The target was the bacterial SsrA-binding protein.

Target sequence: MSDTPPIIKSITRNRKAYHNYFVDEEYEAGMVLLGTEVKSLREGKIQLNDAYARFVGNELYLINAHISAYSHGTHENHEPERPRKLLLHKRELKRLRNKVDLAGNTLIPLALYFKGSHVKCVIGLCRGKKLFDKREVSRKRDHAREMAREHASVRRK

Starting minibinder sequence: QSAFARAYQAAFTDDEEAKRQAREFSRRMAAKVARLLQNPDLSESQRSILAWKYQEYLELAELQ

Computed backbone of the complex, before any changes:
Amino acid sequence: MSDTPPIIKSITRNRKAYHNYFVDEEYEAGMVLLGTEVKSLREGKIQLNDAYARFVGNELYLINAHISAYSHGTHENHEPERPRKLLLHKRELKRLRNKVDLAGNTLIPLALYFKGSHVKCVIGLCRGKKLFDKREVSRKRDHAREMAREHASVRRK
Amino acid sequence: QSAFARAYQAAFTDDEEAKRQAREFSRRMAAKVARLLQNPDLSESQRSILAWKYQEYLELAELQ
């Protein structure tokens, strides 16, 4: 039925991103992948720890994402850290470019998942954290209290 | 910072009350996202991000 949530299957999460950045917004992007890369992703063979997205001209690319060579590939295998084009709507690309150029935001991959046979990437619009861990612990406590207040004030929609 | 990012960060703090509140918040947000997913006017991209958040909130709600 069309009102059932789409079936998605998680491939990986970039948990380090939530430690290192304030994540302001999340966007779904498609990825241009080689067949051997899709096969390696089905085996969970990806590392996003040092990955980020950047613009090259008017296109957005995922940089430093490591997809291991497919172990059963015999003839055509991929370069593990090749740049991969990200696919977003034109309006989303324009918005993200403006945020990166004017506000100094960074684009960080937060997760990969399968949506049917297609791989999708969640791109986070992020700001860096420049505080020591002790200050970050204090802010996490404040976040918990603020979530309690937000829960009480959560409205329609 | 997004509500999901705040919940995610709070789930891994060393404050046990904050963790409990984050689990409760995550359960309620999962329910809210489930209701939002019933909107027939969502684009496929919007629907996918909400589906992803739904699954992530459910996992956060189950953390110990």
């Amino acid at each position: 039925m069309s009102d059932t949530p789409p079936i998605i299957k998680s491939i990986t999460r970039n948990r380090k991103a939530y430690h290192n950045y304030f994540v302001d917004e999340e966007y779904e992007a498609g990825m241009v992948l080689l067949g051997t890369e899709v096969k390696s992703l089905r085996e969970g063979k990806i590392q996003l720890n040092d990955a980020y997205a950047r613009f090259v001209g008017n296109e957005l690319y995922l940089i430093n994402a490591h997809i291991s060579a497919y172990s059963h590939g015999t003839h055509e295998n991929h370069e593990p850290e090749r740049p991969r084009k990200l696919l977003l709507h034109k309006r989303e690309l324009k918005r993200l470019r403006n945020k990166v150029d004017l506000a100094g935001n960074t684009l960080i991959p937060l997760a990969l998942y399968f949506k049917g046979s297609h791989v999708k990437c969640v791109i986070g619009l992020c700001r860096g954290k420049k505080l020591f861990d002790k200050r970050e612990v204090s802010r996490k406590r404040d976040h918990a209290r603020e979530m309690a207040r937000e829960h009480a004030s959560v409205r329609r929609k | 910072q997004s509500a999901f990012a705040r919940a995610y960060q709070a789930a891994f703090t060393d404050d046990e009350e904050a963790k409990r509140q984050a689990r409760e918040f995550s359960r309620r947000m999962a329910a809210k996202v489930a209701r939002l997913l019933q909107n027939p006017d969502l684009s496929e991209s919007q629907r996918s991000i909400l589906a992803w958040k739904y699954q992530e909130y459910l996992e956060l709600a189950e953390l110990q």

Nothing here was measured; every structure and every effect on binding is a prediction.

## Step 1: A7V+S45Q+S48G

Binder A7 grazed target M147, S45 lay near target E28, H89 and E92, and S48 hydrogen-bonded to target E28 and K115. Where these replacements were made, predicted affinity climbed, and the variant became the reference, the design on which further changes were built. Q45 rested against target H89, the G48 backbone bonded to target Y113, and V7 had no lasting contact. Binder Q55 also gained a bond to the backbone of target I8. Losing the serine side chain at 48 may have let helix 3 settle closer.

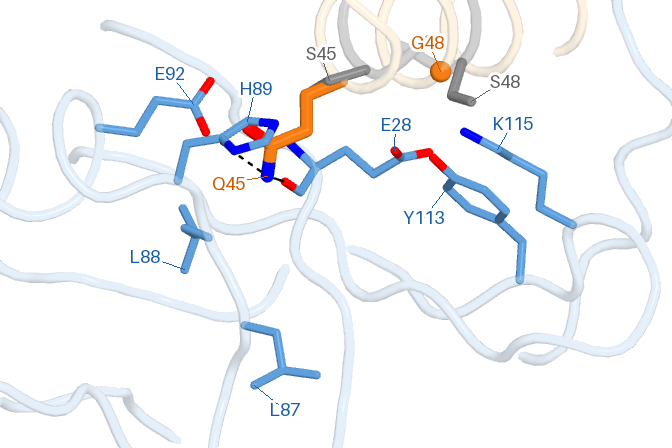
S48G and S45Q near target E28, H89, Y113 and K115, with old side chains gray, new ones orange and target residues blue. Only one of the repeated predictions is pictured each time, with dashes for its possible hydrogen bonds; the text follows the consensus of the predictions, so the two can differ.

## Step 2: F4R+E56Y

In helix 1, binder F4 lay against target Y18; in helix 3, E56 formed a salt bridge with target R13. The pair badly hurt predicted binding and was dropped. The binder could not be placed reliably, perhaps because an aromatic contact and a charge pair were removed together.

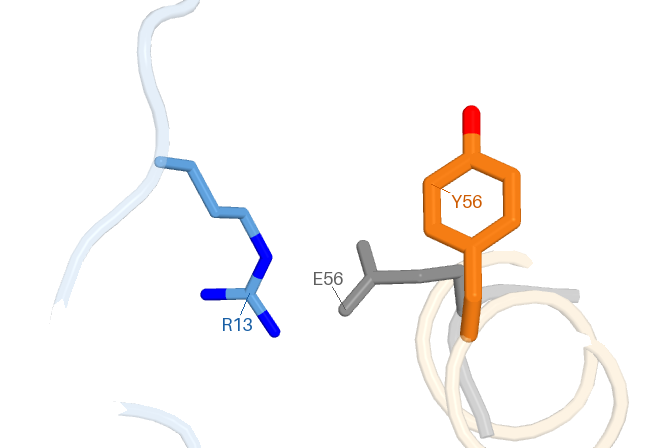
E56Y beside target R13, with the variant laid onto the earlier pose.

## Step 3: E44D+A51Q

In helix 3, binder E44 brushed target E28 and K115, and A51 sat against target P6. Built from the reference, this variant was the stronger predicted binder and took its place. Q51 hydrogen-bonded to target K115, while D44 only skimmed target H89. Binder Q45 moved from target H89 to Y27, F12 met target R15, and L37 and R47 left target P5 and P6. Glutamine's reach to the lysine plausibly helped, though it was not tested alone.

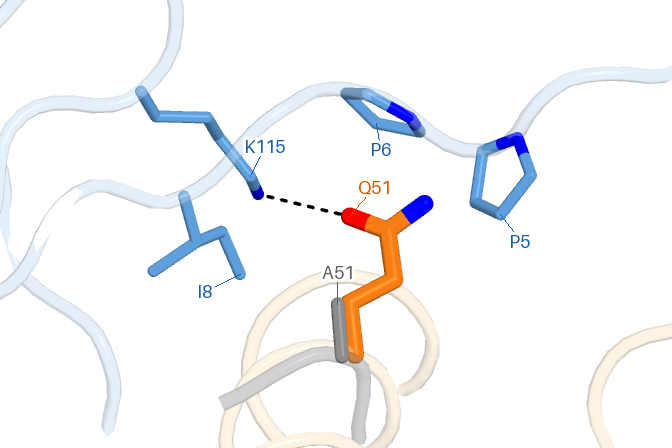
A51Q among target P5, P6, I8 and K115.

## Step 4: A5P+Q45N+K53M+E56P

Binder A5 nestled against target Y18 and V23, while Q45 touched target Y27 and E92 and bonded to the backbone of target E28. K53 and E56 formed salt bridges with target E26 and R13, respectively. With these replacements, modelled affinity fell sharply, and the reference stood. No dependable pose emerged. Both salt bridges were forfeited, and the prolines probably strained helices 1 and 3.

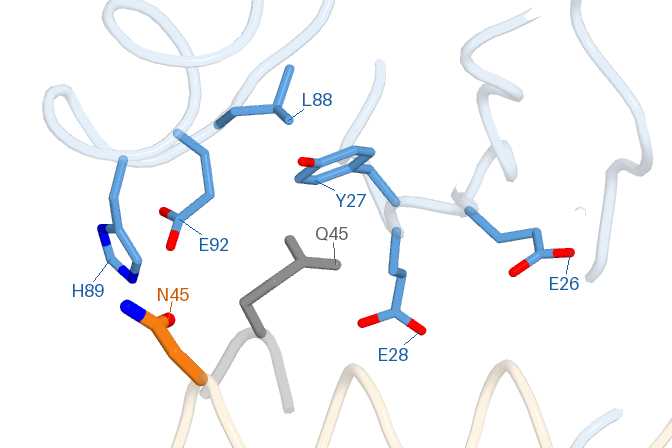
Q45N near target Y27, E28 and E92, overlaid on the earlier pose.

## Step 5: Q45L+K53L+E56D

This step revisited binder Q45, K53 and E56, partners of target E28, E26 and R13. It greatly harmed predicted binding, leaving the pose uncertain even without prolines. Leucine cannot supply the polar bonds, and aspartate, though still acidic, may have been too short for target R13.

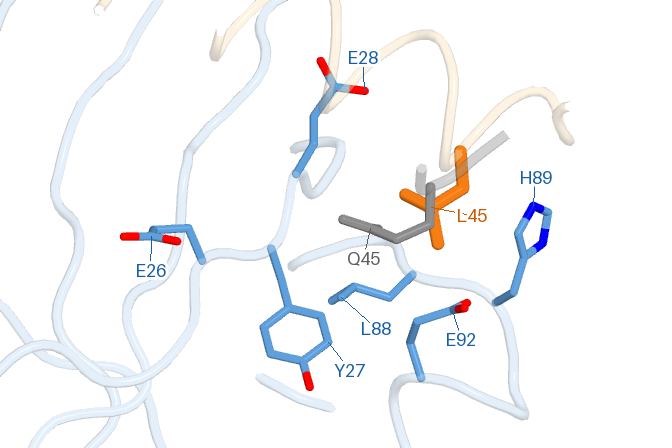
Q45L near target Y27, E28 and E92, overlaid on the earlier pose.

## Step 6: A5Q+Q45P

Binder A5 touched target Y18 and V23, and Q45 lay along target Y27 and E28. The variant was a weaker predicted binder than the reference and was set aside. Q5 added bonds to the backbone of target Y18, Y21 and V23, but binder Q1 and S2 lost theirs to target V23, and S2 also released target E26. P45 leaned on target H89, while D44 paired with target K115 close to the like-charged target E28. The larger residue at 5 may have displaced the binder's N-terminus, so that new bonds came at the price of old ones.

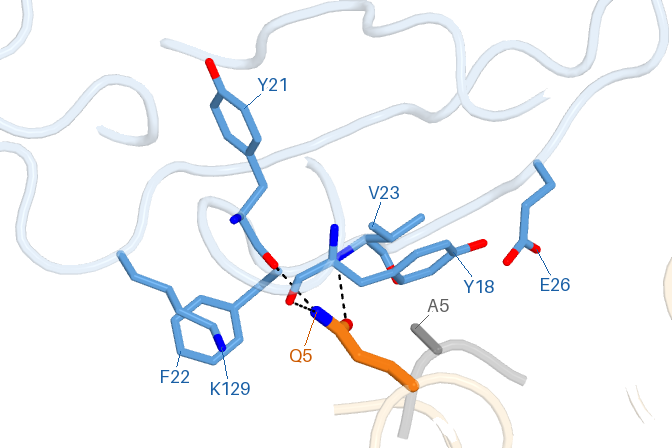
A5Q beside target Y18, Y21 and V23.

## Step 7: F12H+Q51M+E56S+E59P

Binder F12 rested on target R15, Q51 bonded to target K115, and E56 and E59 paired with target R13. Where all four were replaced, computed affinity dropped steeply. In a shifted pose, M51 lay against target I7 and I8, S56 hydrogen-bonded to target R13, and H12 and P59 found no stable partner. Binder Y8 also left target R15. A looser hold on both arginines probably outweighed the new hydrophobic contact.

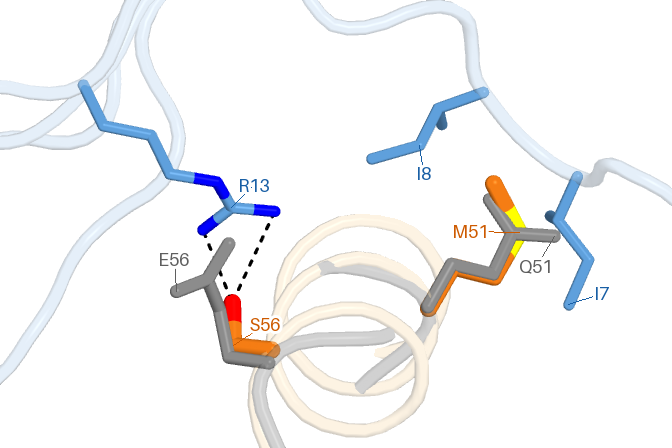
Q51M and E56S near target I7, I8 and R13, with the old binder laid onto the new pose.

## Step 8: Q45I+E56F

Binder Q45 bonded to the backbone of target E28, and E56 balanced the charge of target R13. These hydrophobic replacements severely hurt predicted binding, and no convincing complex formed. Neither side chain can hydrogen-bond, which likely suited these polar partners poorly.

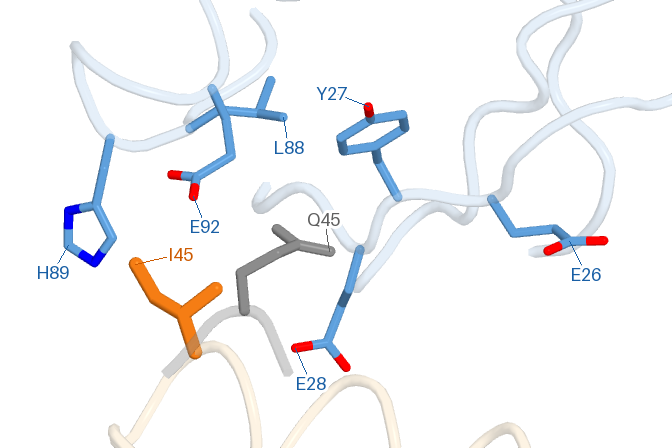
Q45I near target Y27, E28 and E92, overlaid on the earlier pose.

## Step 9: A5F+Y8F+I49Y+E59D

Binder A5 and Y8 touched target Y18, with Y8 also bonding to target R15. I49 fitted against target E26, Y27, E28 and V122, and E59 paired with target R13. The variant was predicted to be much weaker than the reference, with no well-defined pose. Rings at 5 and 49 may have overfilled snug sites, while Y8F removed a hydroxyl able to bond to the arginine.

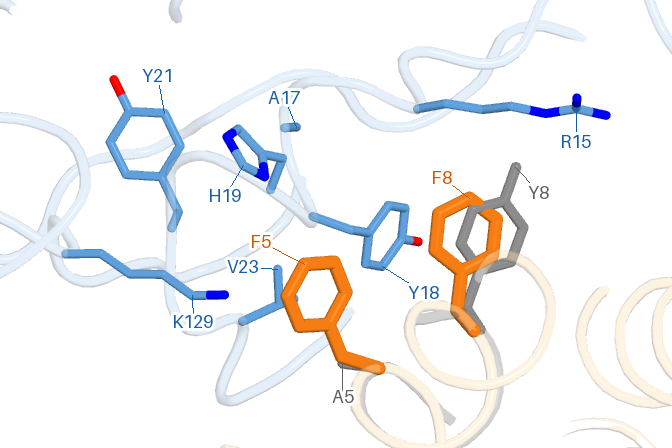
Y8F and A5F near target R15, Y18 and V23, overlaid on the earlier pose.

## Step 10: S2D+Q55E+E56Y

Binder S2, in the N-terminal loop, bonded backbone to backbone with target V23 and also hydrogen-bonded to target E26. Q55 held target I8, and E56 target R13. With these replacements, expected affinity plunged and the binder's position became unclear. Aspartate at 2 would plausibly be repelled by target D24 and E26, compounding the loss of the salt bridge.

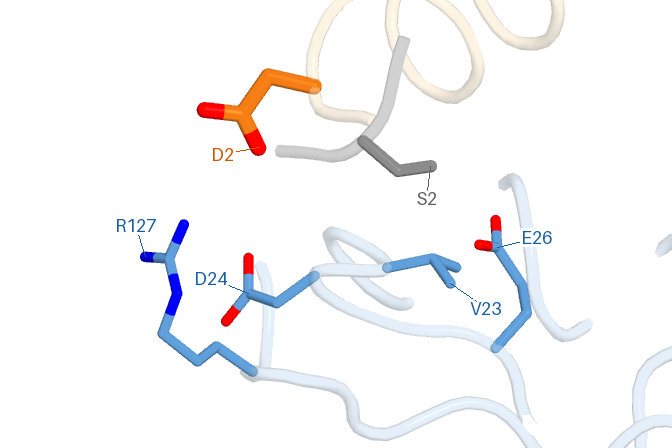
S2D beside target V23, D24 and E26.

## Step 11: S2F+Q9V+F12Y

Binder S2 engaged target V23 and E26, Q9 only brushed target Y18 and K129, and F12 lay on target R15. The combination did great harm to predicted binding, and no reliable arrangement was found. A bulky ring in place of the small, hydrogen-bonding serine was a likely cause, although this step could not separate the three.

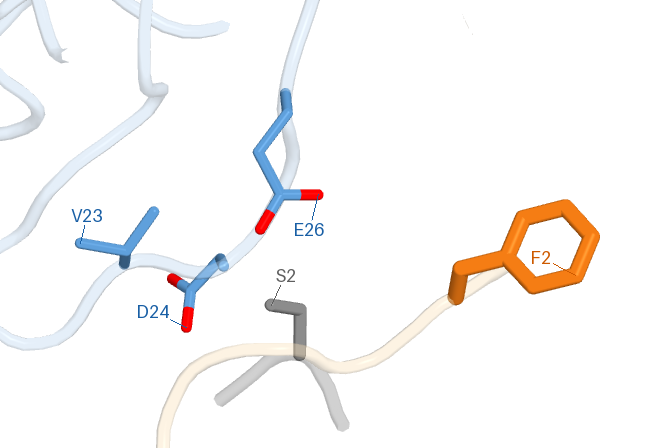
S2F near target V23, D24 and E26, overlaid on the earlier pose.

## Step 12: Q1E+A3I+Q9R+F12Y

Binder Q1 touched target F22 and bonded to the backbone of target V23, while A3 had no regular partner. Q9 grazed target Y18 and K129, and F12 contacted target R15. Built from the step 3 reference, this variant was the stronger predicted binder and succeeded it.

E1 kept the old contacts and added packing against target V23; I3 remained unengaged. R9 bonded to the backbone of target Y18 and Y21, despite the positive target K129 nearby, and Y12 added a hydrogen bond to target R15. These bonds probably secured helix 1, though no single replacement could be credited. F12Y had also appeared in step 11, which suggested that its companions caused the loss there.

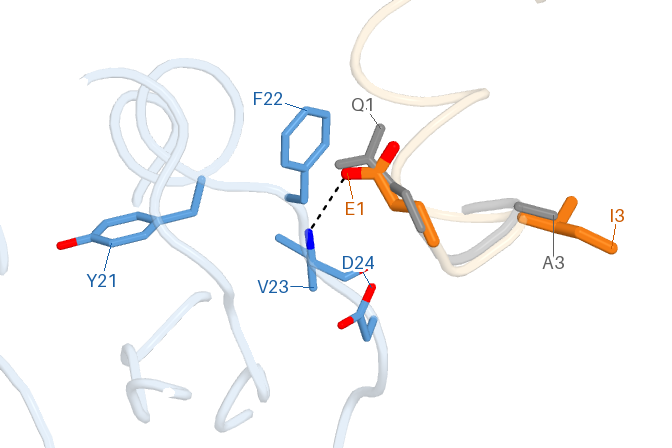
Q1E and A3I with target Y21, F22, V23 and D24.

## Step 13: F4E+Y8L+L37K

Binder F4 and Y8 both pressed on target Y18, and Y8 also held target R15; L37, in helix 2, had no persistent contact. Where these were replaced, predicted affinity fell far below that of the new reference. The pose was unresolved, plausibly because helix 1 had lost the rings that met the target tyrosine.

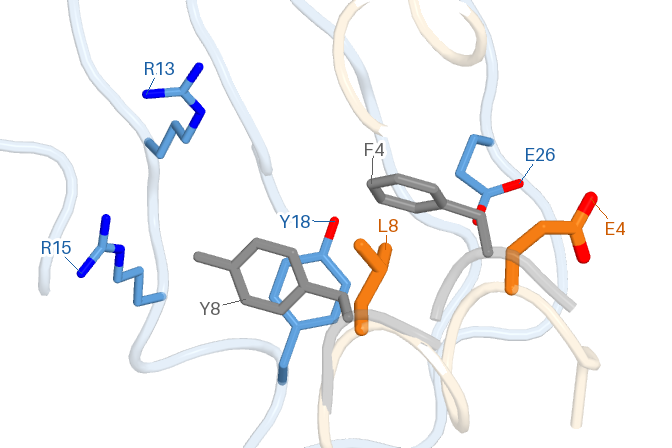
Y8L and F4E near target R15 and Y18, overlaid on the earlier pose.

## Step 14: E1K+S2I

Binder E1 and S2 fastened the N-terminus to target F22, V23 and E26. Replacing them hurt modelled binding badly. Neither K1 nor I2 kept a stable contact, and the binder shifted: A5 left target V23, while Y8 and R9 lost their bonds to target R15 and Y21. The terminal loop thus appeared to help position the helix behind it.

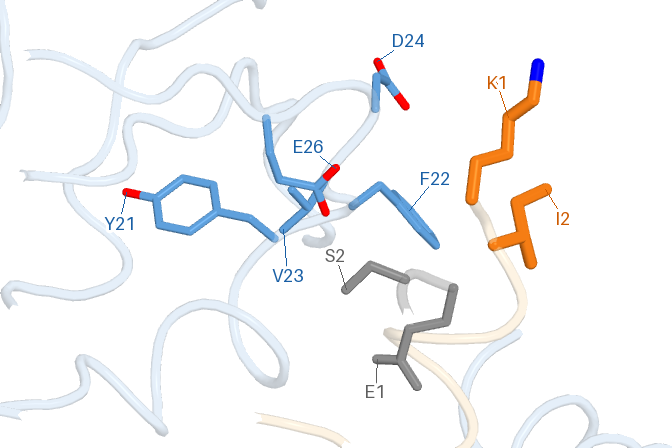
E1K and S2I with target F22, V23 and E26.

## Step 15: S2T+Q45N+Q55N

Binder S2 bonded to target V23 and E26, Q45 lay against target Y27, E28 and E92, and Q55 touched target I8. The variant was predicted to bind far more weakly than the reference. T2 preserved the serine's bonds and N55 still touched target I8, but N45 bonded to target H89 and E92 instead of the E28 backbone, and the pose moved. The shorter amide at 45 may have drawn helix 3 out of place, although the contacts did not fully explain so large a loss.

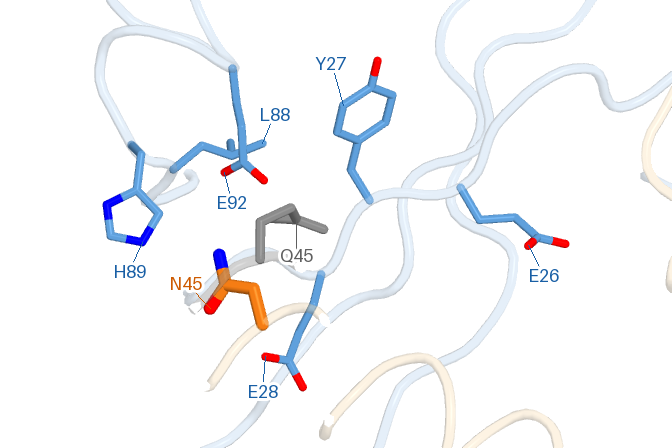
Q45N among target E28, H89 and E92.

## Step 16: F4L+D44A+Q45G+E56D

Binder F4 touched target Y18, D44 bonded to target H89, Q45 held the backbone of target E28, and E56 paired with target R13. With all four side chains reduced, computed affinity sank steeply and no trustworthy pose remained. Trimming probably weakened several separate contacts at once, and glycine may also have loosened helix 3.

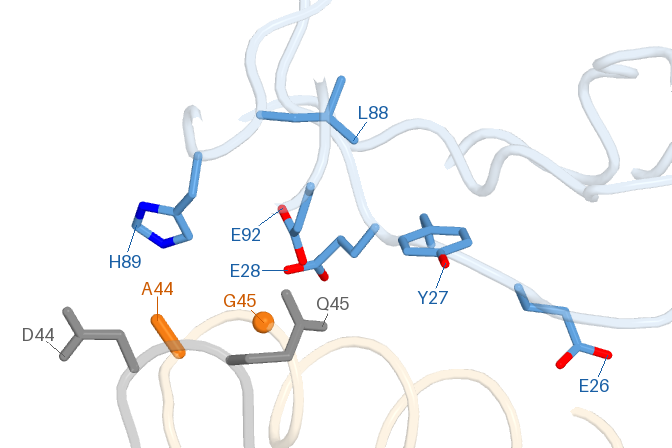
Q45G and D44A near target Y27, E28, H89 and E92.

## Step 17: Q45F+I49Y+W52N+E56A

Binder W52 covered target E26, A111, Y113 and V122. On the same helix face, Q45 and I49 met target Y27 and E28, and E56 met target R13. These replacements greatly damaged predicted binding, and the binder could not be located with confidence. Asparagine presumably could not cover the largely hydrophobic patch beneath the tryptophan, though the other changes obscured its share.

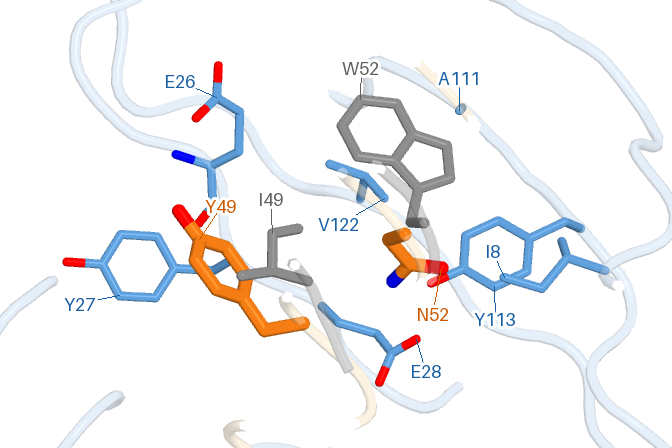
W52N and I49Y near target E26, A111, Y113 and V122, overlaid on the earlier pose.

## Step 18: A5G+Q45E+Q55E+E56S

Binder A5 sat against target Y18 and V23, Q45 against target Y27, E28 and E92, Q55 against target I8, and E56 against target R13. The variant was much the weaker predicted binder. In an altered pose, G5 and E55 made only glancing contacts, E45 turned to target H89, and S56 hydrogen-bonded to target R13. Binder E59 gained a salt bridge with target R15, but E1 and R9 lost bonds to the backbone of target V23 and Y18. The target's glutamates may have repelled E45, while glycine left little to pack at 5.

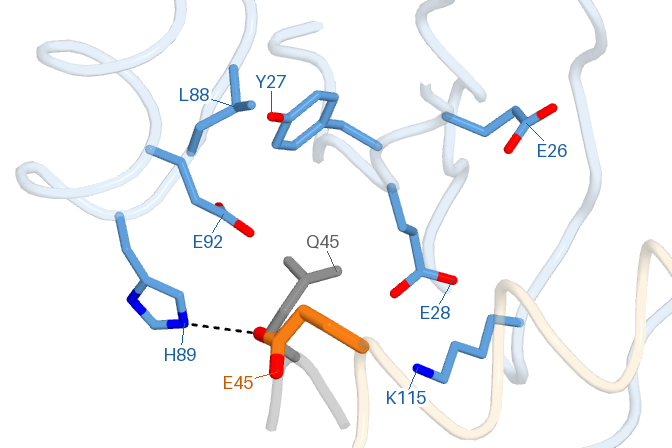
Q45E among target E28, H89 and E92.

## Step 19: S2P+Q45D+Q51L+Y54P

Binder S2 bonded to target V23 and E26, Q45 to target E28, and Q51 to target K115 while touching target P6; Y54 had no regular partner. Where these replacements were made, predicted affinity fell heavily, with no credible pose. Proline lacks a backbone NH and probably disturbed both the terminal pairing and helix 3, while D45 brought an acid to an acidic surface.

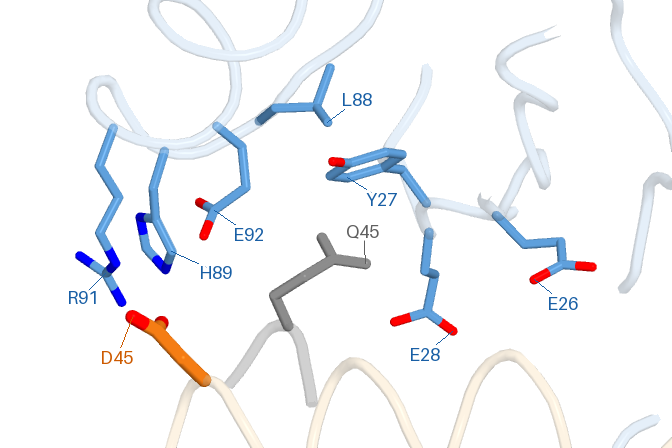
Q45D near target E26, E28 and E92, overlaid on the earlier pose.

## The resulting design

The best design was the reference from step 12, carrying Q1E+A3I+A7V+Q9R+F12Y+E44D+S45Q+S48G+A51Q from steps 1, 3 and 12. It was predicted to bind far better than the starting design, and its interface was modelled with confidence.

Final sequence: ESIFARVYRAAYTDDEEAKRQAREFSRRMAAKVARLLQNPDLSDQQRGILQWKYQEYLELAELQ

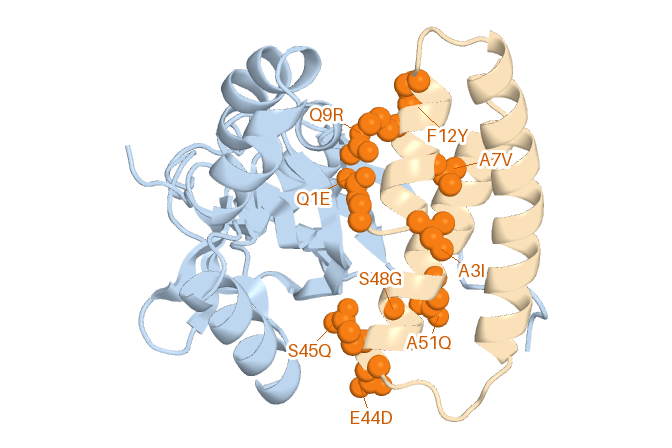
The final complex, with the target pale blue, the binder pale orange and side chains that differ from the start as orange spheres.

## What the predictions favored

Because replacements always came in groups, preferences at single positions remained inferences. At the binder's N-terminus, the predictions favored glutamate or glutamine at 1 and serine at 2, bonded to the target strand at V23. In helix 1, they favored a small alanine at 5, aromatic residues at 4 and 8 against target Y18, tyrosine hydroxyls at 8 and 12 for target R15, and a long hydrogen-bond donor such as arginine at 9.

In helix 3, they favored glutamine at 45 to reach the backbone of target E28, glycine at 48, and hydrophobic I49 and W52 over the patch around target V122. Glutamines at 51 and 55 met target K115 and I8, while K53 and E56 complemented the charges of target E26 and R13.

Every variant that replaced binder S2 or E56 was predicted to be far weaker, and every one that gave up Q45 also lost ground. The predictions argued against bulk at 2, 5 or 49, acids at 2 or 45, shortened side chains at 45 or 56, and prolines within the helices.